The target is an F5/8 type C domain-containing protein from Hemiptera, and the sequence used here may be a single domain of it. The binding site combines exposed strands, which offer both hydrophobic side chains and backbone hydrogen-bonding groups, with neighbouring loops, one of them acidic. The binder is a nanobody (VHH) of 119 residues.

Target sequence: MNFQHFECRVSSVLNRDVKQYGKKYLFDENEETCWSSDQGSPQWIEVVFNEEKTISSIIIQFQGGFVGQDCIFEIKTPQASQIDHPFYPDDINTPQIFNFEKICAKSVRIVFKKSTDFFGRIVIYRLSFVNSLIF

Starting nanobody: QVQLAETGGGLVQPGGARTLSCAASESVSSMRTLGWYRQAPGKPRELVAEILSSGRTFYGDSLKGRFTISRDNAANTVNLQMNNLAPEDTALYYCNAFKGRGVIADAYWGQGTQVTVSS

This is the structural model for those sequences.
């Protein structure tokens, strides 16, 4: 899938079935499709922007029961420094907003060190990066 | 630039009801998501309700089914019906919209409307 202005990689896809559970479903704005990781921990998503982007939050909608635990946003700036921001999702189905200090990012790697799923799987319906427009 | 204006706040008795309305300067049908957040003093801003472009809705866990979000394309508003209000619902309520496609969303916020539930 050609993602406008970014590249995306994921740690795994359930049964390697990219057609049903692939990374493209993180960004397709369809609440009935999802990325589903395979079993094991950690799982991760990496987004590399073609041009740096100013972001102040990340929105993630998990499937309850397959939610990341002990998670980190690893944010790389255009100057190649890395800022780690731990985050702690609730085990719920609704979109969750994770705020941080506004930062110019070249890439973001989202690491789910554990999962609420016994087998370590992560299921995400939607992932967005919020560009701060304060008016 | 999307401008959002909340109305409908004020003082309400415990157990009472109130409808908040948010008018948008651009068509609400063009928004990726529309929502309501709230912030009580000393607390982080939290999701109250969200409505997707598909019409699907999501609610914050603390609301226990007392609130309903709706979108009115003809009036160009997003509304929040709040029932059985309690003192813990006292907060500044913000209308929110996300615009844009793909991985990046542009967030827009209103200035907020105060709802105060007397104890």
């Amino acid at each position: 899938m050609n993602f406008q202005h970014f590249e995306c990689r994921v740690s795994s896809v359930l049964n390697r079935d990219v057609k049903q559970y692939g990374k493209k479903y993180l960004f397709d704005e369809n609440e009935e499709t999802c990325w589903s990781s395979d079993q094991g921990s950690p799982q991760w998503i990496e987004v590399v922007f073609n041009e740096e982007k100013t972001i102040s939050s990340i929105i993630i909608q998990f499937q309850g029961g397959f939610v990341g635990q002990d998670c980190i946003f690893e944010i790389k700036t255009p100057q190649a420094s890395q800022i780690d921001h731990p985050f702690y999702p609730d085990d719920i189905n609704t979109p969750q907003i994770f705020n941080f200090e506004k930062i110019c990012a070249k890439s973001v790697r989202i690491v789910f060190k554990k999962s609420t799923d016994f087998f370590g799987r992560i299921v995400i319906y939607r992932l967005s990066f919020v560009n701060s427009l304060i008016f | 630039q999307v401008q959002l204006a909340e109305t409908g706040g004020g003082l309400v008795q415990p157990g009472g009801a109130r409808t908040l309305s948010c008018a948008a300067s651009e068509s609400v049908s063009s928004m990726r998501t529309l929502g309501w957040y709230r912030q009580a003093p000393g607390k982080p801003r939290e999701l109250v309700a969200e409505i997707l472009s598909s019409g699907r809705t999501f609610y914050g866990d603390s609301l226990k089914g007392r609130f309903t979000i709706s979108r009115d394309n003809a009036a160009n508003t997003v509304n929040l019906q709040m029932n059985n209000l309690a003192p813990e619902d006292t907060a500044l309520y913000y209308c929110n919209a996300f615009k844009g496609r793909g991985v990046i969303a542009d967030a827009y916020w209103g200035q907020g409307t105060q709802v105060t539930v007397s104890s």

Residues are numbered sequentially along each chain, not by an antibody scheme. All structures and all changes in binding described here come from computation, and none has been checked by experiment.

In the starting model, the nanobody's CDR3 pairs with the target strand that runs from Arg126 to Asn131, while CDR1 and CDR2 face the acidic loop carrying target Glu29 and Glu31. Each trial makes one or more substitutions in the running best, initially the starting nanobody, and is compared with it.

## Trial 1: position 108

The substitution is tyrosine 108 to serine, in CDR3, where the tyrosine has no consistent contact with the target. Predicted binding is weaker, and the starting design remains the running best. The variant cannot be placed reliably on the target, so its contacts offer no explanation.

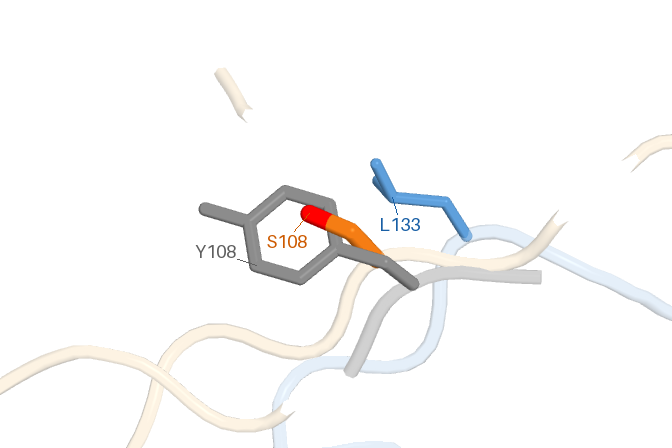
Tyrosine 108 to serine is shown with target Leu133; in all close-ups the old side chain is gray, the new one orange and target residues blue. In every panel, a dashed line is a polar contact in that particular model; a bond that most other predictions lack is treated as absent in the text.

## Trial 2: position 108

The same non-contacting CDR3 residue changes from tyrosine 108 to histidine. This also weakens predicted binding and is discarded. Once more the model gives no dependable complex. Since neither a small polar side chain nor a smaller ring replaces it, the tyrosine may support the conformation of CDR3, although this is only an inference.

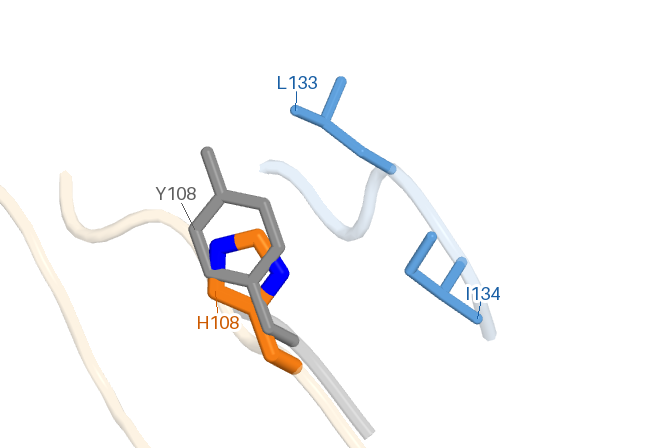
Tyrosine 108 to histidine is shown with target Leu133 and Ile134.

## Trial 3: position 105

This trial changes alanine 105 to valine in CDR3. The alanine forms backbone-to-backbone hydrogen bonds with target Phe129 and Asn131. Predicted binding is stronger, and the variant becomes the running best. Val105 preserves those bonds and adds side-chain packing against target Ser128 and Val130. Valine is β-branched and favors an extended backbone, so it probably suits the strand pairing while covering surface that alanine is too small to reach.

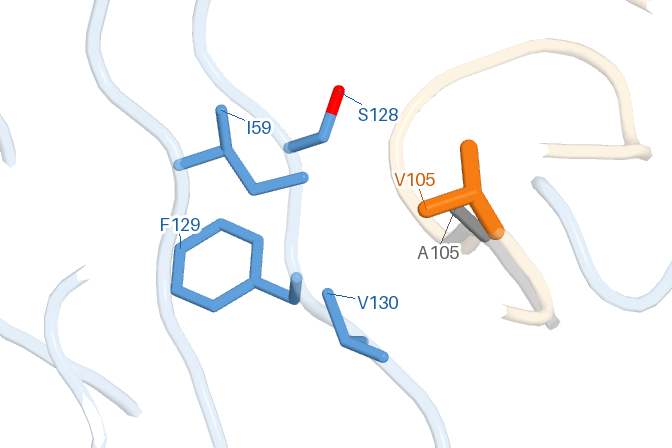
Alanine 105 to valine is shown with target Ile59, Ser128, Phe129 and Val130.

## Trial 4: position 103

In CDR3, the substitution is valine 103 to leucine. The valine lies against target Phe6, Phe27 and Phe129 and shares a backbone hydrogen bond with Phe129. Predicted binding is essentially unchanged, so valine stays. Leu103 retains these contacts and also reaches target Val47 and Phe49. However, binder Ile104 loses contact with target Lys53, and binder Trp109 with target Phe135. The pocket seems to accept a longer side chain, with the losses perhaps offsetting the extra packing.

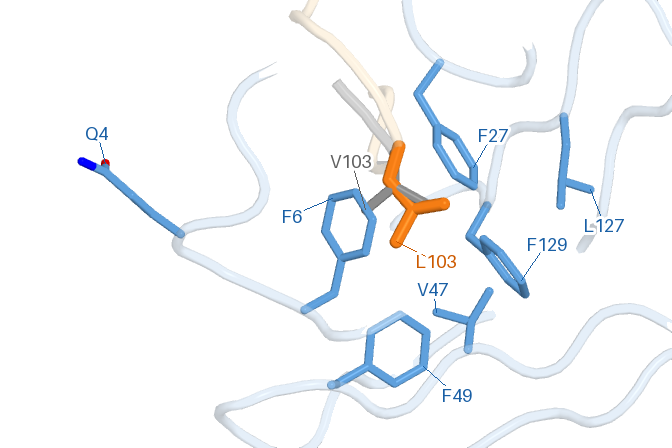
Valine 103 to leucine is shown with target residues including Phe6, Phe27, Val47, Phe49 and Phe129.

## Trial 5: positions 54 and 103

Two substitutions are combined: serine 54 to asparagine in CDR2 and valine 103 to isoleucine in CDR3. The serine hydrogen-bonds to target Glu31, and the valine occupies the aromatic pocket just described. The pair leaves predicted binding about level and is not adopted. Asn54 has no lasting target contact, whereas Ile103 keeps the valine's interactions and adds target Val47. A loss and a gain may cancel, or both may be minor.

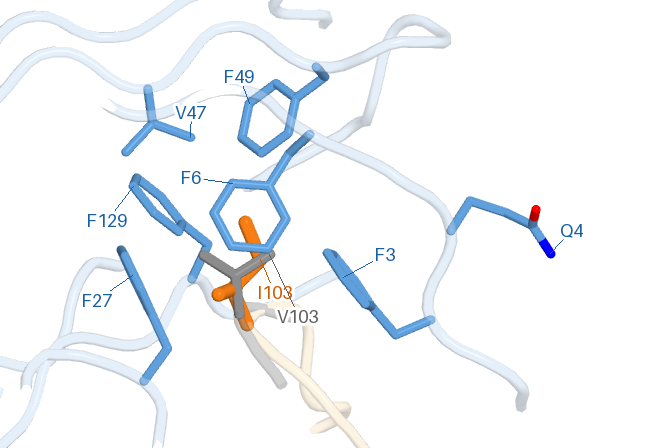
Valine 103 to isoleucine is shown with target residues including Phe6, Phe27, Val47 and Phe129.

## Trial 6: positions 32 and 54

Here the substitutions are arginine 32 to histidine in CDR1 and serine 54 to tyrosine in CDR2. The arginine packs against target Glu29 in a salt bridge, and the serine hydrogen-bonds to target Glu31. Predicted binding weakens, leaving the running best as it was.

His32 instead packs against and hydrogen-bonds to target Arg126, and Tyr54 rests on target Pro95. Binder Ile104 gains contact with target Asn131, but binder Tyr37, Leu52 and Val105 lose their packing on target Ile97, Glu31 and Ser128, respectively. Disengagement from the acidic loop is a plausible cause, though it cannot be assigned to either substitution alone.

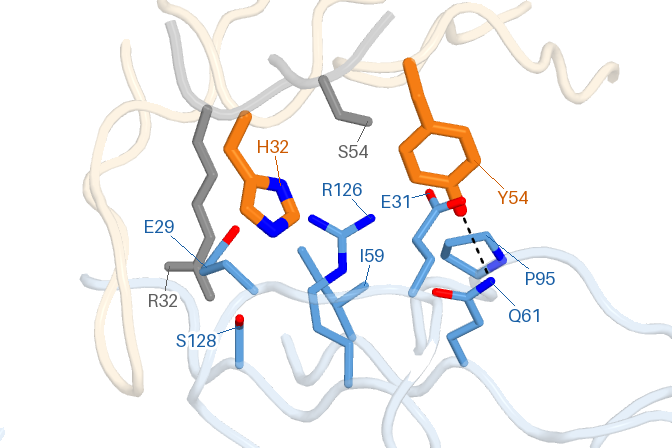
Arginine 32 to histidine and serine 54 to tyrosine are shown with target residues including Glu29, Glu31, Pro95 and Arg126.

## Trial 7: position 106

The substitution is aspartate 106 to asparagine, at a CDR3 position that hydrogen-bonds to target Asn131. There is no clear change in predicted binding, and aspartate is retained. Asn106 only grazes target Asn131, and binder Trp109 no longer meets target Phe135. This suggests that neither the negative charge nor the hydrogen bond contributes much.

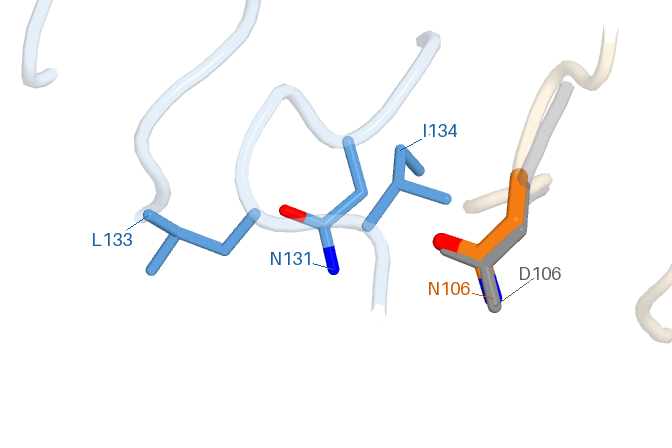
Aspartate 106 to asparagine is shown with target Asn131, Leu133 and Ile134.

## Trial 8: positions 32 and 54

This trial pairs arginine 32 to isoleucine with serine 54 to leucine. The original residues form the salt bridge to target Glu29 and the hydrogen bond to target Glu31, respectively. Binding is predicted to be weaker, and neither substitution is kept. Ile32 lies against target Arg126, while Leu54 packs on target Glu31 and makes a backbone hydrogen bond to it. The Glu29 salt bridge disappears, as does the one between binder Glu50 and target Arg126. Nonpolar packing apparently does not compensate for these charge pairs.

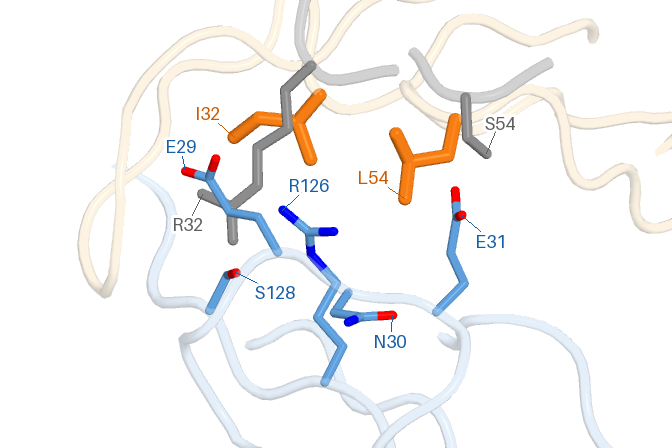
Arginine 32 to isoleucine and serine 54 to leucine are shown with target residues including Glu29, Glu31 and Arg126.

## Trial 9: position 104

The CDR3 substitution is isoleucine 104 to threonine. The isoleucine touches target Phe49, Lys53 and Phe129. Stronger binding is predicted, and this variant, which also carries Val105, becomes the running best. Thr104 packs only against target Lys53, binder Val103 now reaches target Phe49, and binder Trp109 loses target Phe135. The contacts do not fully explain the gain. Threonine is still β-branched but smaller and more polar, so it may sit better beside the lysine and let its neighbour settle into the pocket.

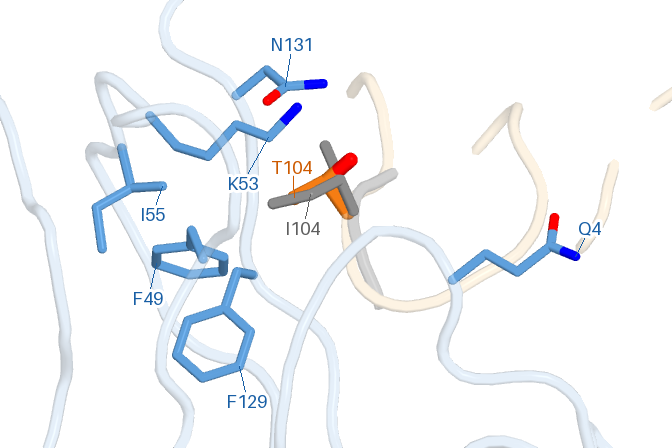
Isoleucine 104 to threonine is shown with target residues including Phe49, Lys53, Phe129 and Asn131.

## Trial 10: positions 52 and 58

Both substitutions are in CDR2: leucine 52 to threonine and phenylalanine 58 to tyrosine. In the running best, the leucine packs against target Glu31, and the phenylalanine only brushes target Glu31, Gln61, Thr94 and Arg126. Predicted binding becomes much stronger, and both are carried forward.

Thr52 still packs against target Glu31 and now hydrogen-bonds to it as well. Tyr58 settles on target Gln61 and Pro95, and binder Phe98 gains packing on target Val130. A hydroxyl is a natural partner for a carboxylate, and aromatic rings pack well on proline, so either substitution could contribute; the trial does not separate them.

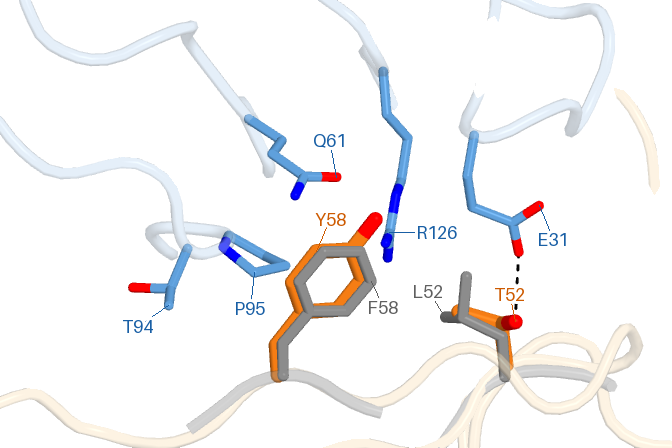
Leucine 52 to threonine and phenylalanine 58 to tyrosine are shown with target Glu31, Gln61, Thr94, Pro95 and Arg126.

## Trial 11: position 32

The substitution is arginine 32 to phenylalanine. In the running best, this CDR1 arginine packs and forms a salt bridge with target Glu29, and hydrogen-bonds to target Ser128. The prediction is for much weaker binding, so arginine stays. Phe32 lies against target Ile59 and Arg126 instead. Binder Tyr58 gains the contact with target Thr94 that framework Leu47 loses, and the salt bridge from binder Arg56 to target Glu32 breaks. The ring can supply neither of the arginine's polar interactions, which probably loosens the hold on the acidic loop.

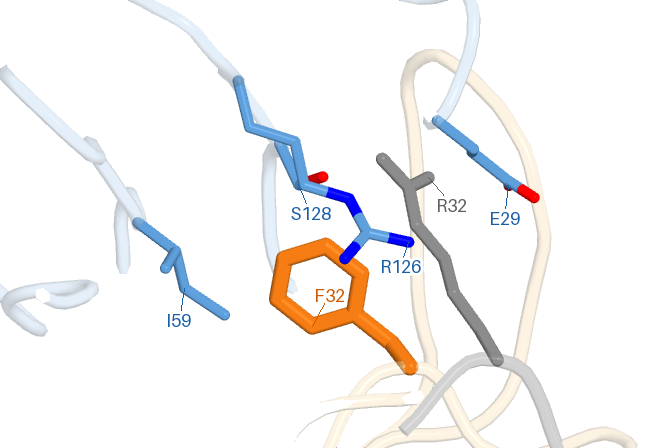
Arginine 32 to phenylalanine is shown with target Glu29, Ile59, Arg126 and Ser128.

## Trial 12: position 50

In CDR2, the substitution is glutamate 50 to tryptophan, at the residue that forms a salt bridge with target Arg126. Predicted binding is far weaker, and the variant is set aside. Trp50 packs on target Pro95, and binder Tyr58 gains a hydrogen bond to target Gln61 and contact with target Thr94. The salt bridge is gone, along with a backbone hydrogen bond from binder Gly102 to target Glu29. The likely cost is leaving the target arginine without its counter-charge, beside a bulky ring.

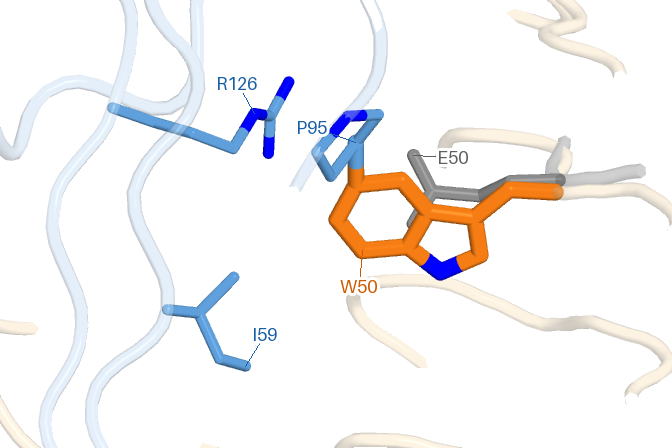
Glutamate 50 to tryptophan is shown with target Ile59, Pro95 and Arg126.

## Trial 13: position 50

The same partner of target Arg126 changes from glutamate 50 to aspartate. Predicted binding is weaker, and glutamate is retained. Asp50 still forms the salt bridge, but binder Phe98 loses its packing on target Val130. Charge alone therefore seems insufficient: the shorter side chain may reach the arginine only at some cost to the fit elsewhere.

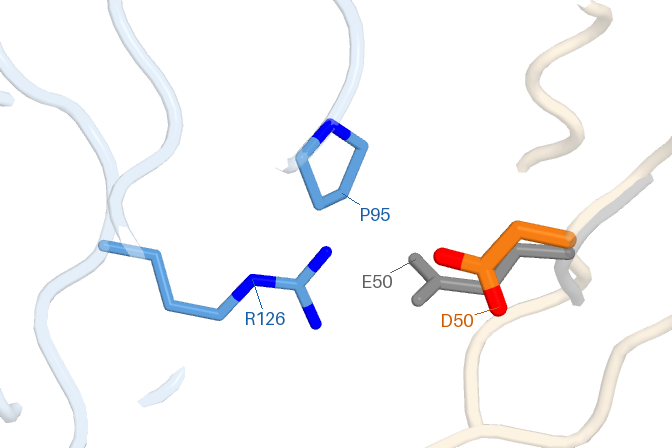
Glutamate 50 to aspartate is shown with target Pro95 and Arg126.

## Trial 14: position 58

This trial changes tyrosine 58 to proline in CDR2, where the ring rests on target Gln61 and Pro95. The variant has much weaker predicted binding and is dropped. Pro58 makes no persistent target contact. Binder Arg56 gains packing on target Glu32, but binder Phe98 loses target Val130 and binder Gly102 loses its bond to target Glu29. Proline removes the aromatic surface and, lacking a backbone NH, may also distort this strand of the nanobody.

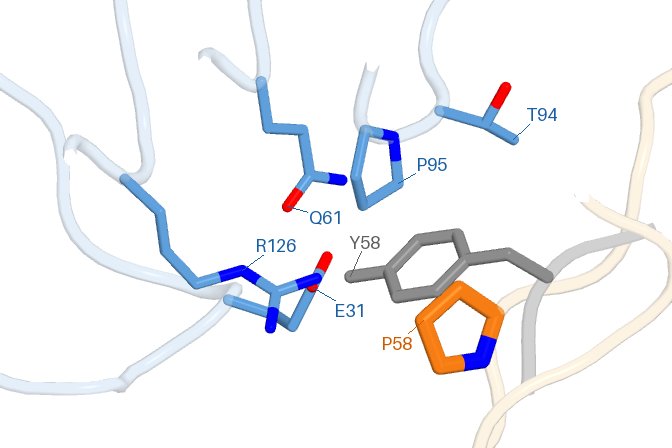
Tyrosine 58 to proline is shown with target Glu31, Gln61, Thr94, Pro95 and Arg126.

## Trial 15: positions 56 and 58

The CDR2 substitutions are arginine 56 to leucine and tyrosine 58 to phenylalanine. The arginine packs against target Glu31 and forms a salt bridge with target Glu32; the tyrosine lies on target Gln61 and Pro95. Together they weaken predicted binding, and the running best stands. Leu56 and Phe58 preserve the packing, but the salt bridge is lost. That loss is the most visible explanation, although removal of the tyrosine hydroxyl may also count.

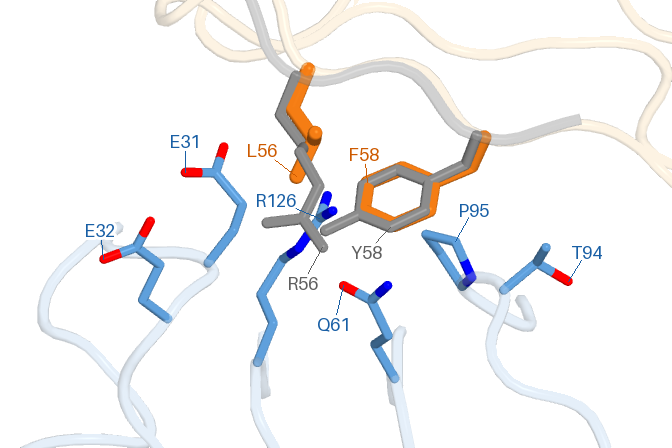
Arginine 56 to leucine and tyrosine 58 to phenylalanine are shown with target residues including Glu31, Glu32, Gln61 and Pro95.

## Trial 16: position 32

The substitution is arginine 32 to aspartate, replacing the CDR1 partner of target Glu29 and Ser128. Predicted binding becomes far weaker, and the substitution is not kept. Asp32 holds no stable contact with the target. Binder Leu47, Thr52 and Phe98 lose packing on target Thr94, Glu31 and Ile97, respectively, while binder Tyr58 gains target Thr94 and binder Val105 gains a backbone hydrogen bond to target Asn131. Besides removing the salt bridge, the new negative charge is probably repelled by the acidic loop.

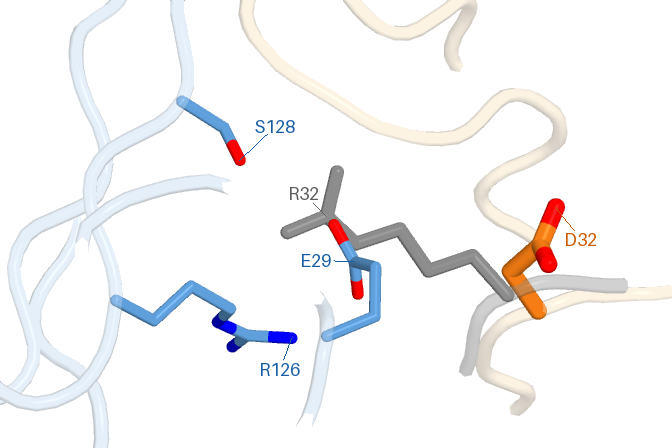
Arginine 32 to aspartate is shown with target Glu29, Arg126 and Ser128.

## Trial 17: position 106

In CDR3, the substitution is aspartate 106 to proline, at the residue that hydrogen-bonds to target Asn131. Much weaker binding is predicted, so aspartate remains. No trustworthy arrangement of the complex emerges from which to read contacts. Because asparagine is tolerated here, the problem is more likely the backbone than the lost charge: proline may disrupt the adjacent strand pairing.

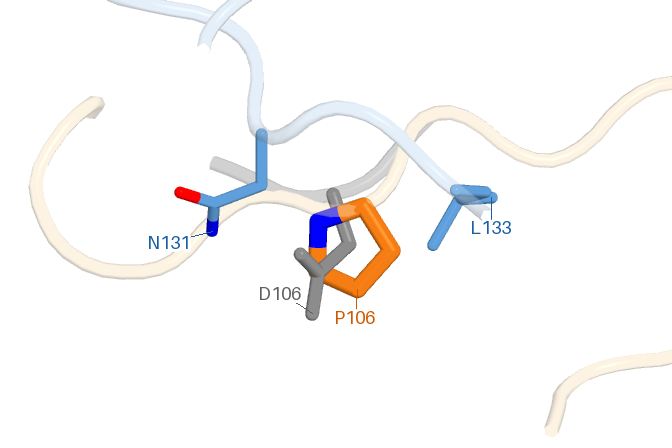
Aspartate 106 to proline is shown with target Asn131 and Leu133, with the variant superposed on the pose of the earlier design.

## Trial 18: position 32

The substitution is arginine 32 to methionine, again at the CDR1 residue that engages target Glu29 and Ser128. Predicted binding is much weaker, and the running best is unchanged. Met32 still packs against target Glu29 but forms neither the salt bridge nor the hydrogen bond. Binder Gly102 loses its bond to target Glu29, and new packing and hydrogen bonding between binder Thr104 and target Asn131 do not compensate. Methionine is long and flexible like arginine, so the result points to the charged guanidinium group as the important feature.

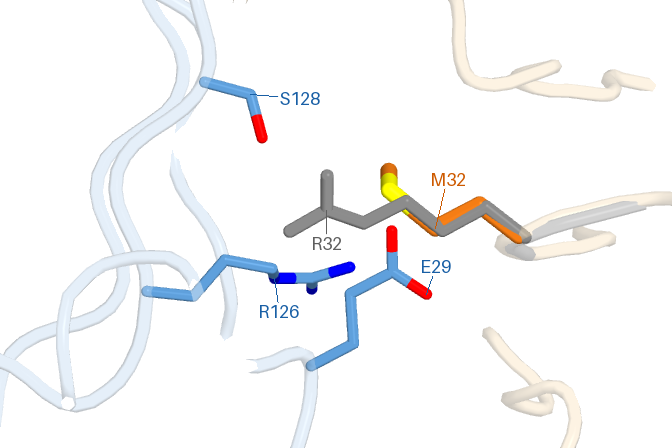
Arginine 32 to methionine is shown with target Glu29, Arg126 and Ser128.

## The resulting design and what the target favors

The overall best design is the one from trial 10. It carries leucine 52 to threonine, phenylalanine 58 to tyrosine, isoleucine 104 to threonine and alanine 105 to valine. Its predicted binding is much stronger than that of the starting nanobody, and its interface is modelled with confidence.

Best design: QVQLAETGGGLVQPGGARTLSCAASESVSSMRTLGWYRQAPGKPRELVAEITSSGRTYYGDSLKGRFTISRDNAANTVNLQMNNLAPEDTALYYCNAFKGRGVTVDAYWGQGTQVTVSS

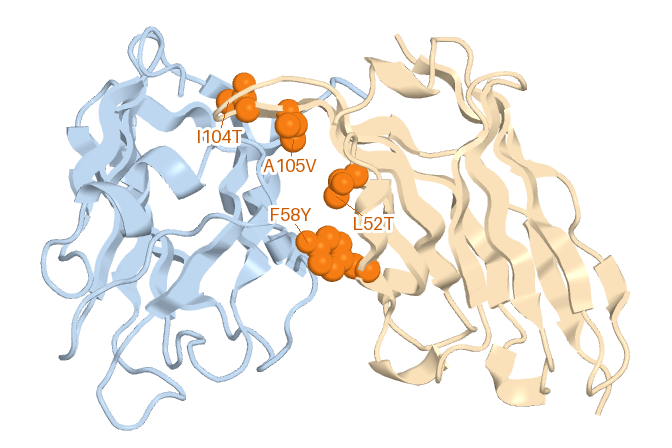
The whole final complex is shown with the target in pale blue, the binder in pale orange and the side chains that differ from the start as orange spheres.

The predictions favor a CDR3 that pairs backbone to backbone with target Phe129 and Asn131. Along this stretch, binder position 103 suits an aliphatic side chain in the target's phenylalanine-lined pocket, with no evident benefit from going larger than valine. Threonine is favored over isoleucine at 104, beside target Lys53, and valine over alanine at 105, against target Ser128 and Val130. Binder Phe98 and framework Tyr37 and Leu47 provide further packing, though they are not tested.

Around the acidic loop, the predictions favor complementary charge and hydrogen-bond donors. Binder Arg32 pairs with target Glu29, as does the untested Arg101, and binder Arg56 pairs with target Glu32. The hydroxyls of binder Thr52 and Ser54 meet target Glu31, although the evidence for positions 52, 54 and 56 comes only from paired substitutions. Nearby, target Arg126 is best matched by a full-length glutamate at binder position 50, and target Gln61 and Pro95 by an aromatic ring at 58.

The changes to avoid, according to the predictions, are trading the salt bridges at binder positions 32 and 50 for nonpolar packing, placing an acid at 32, shortening Glu50, introducing proline at 58 or 106, and replacing Tyr108 with serine or histidine, even though it has no steady contact with the target.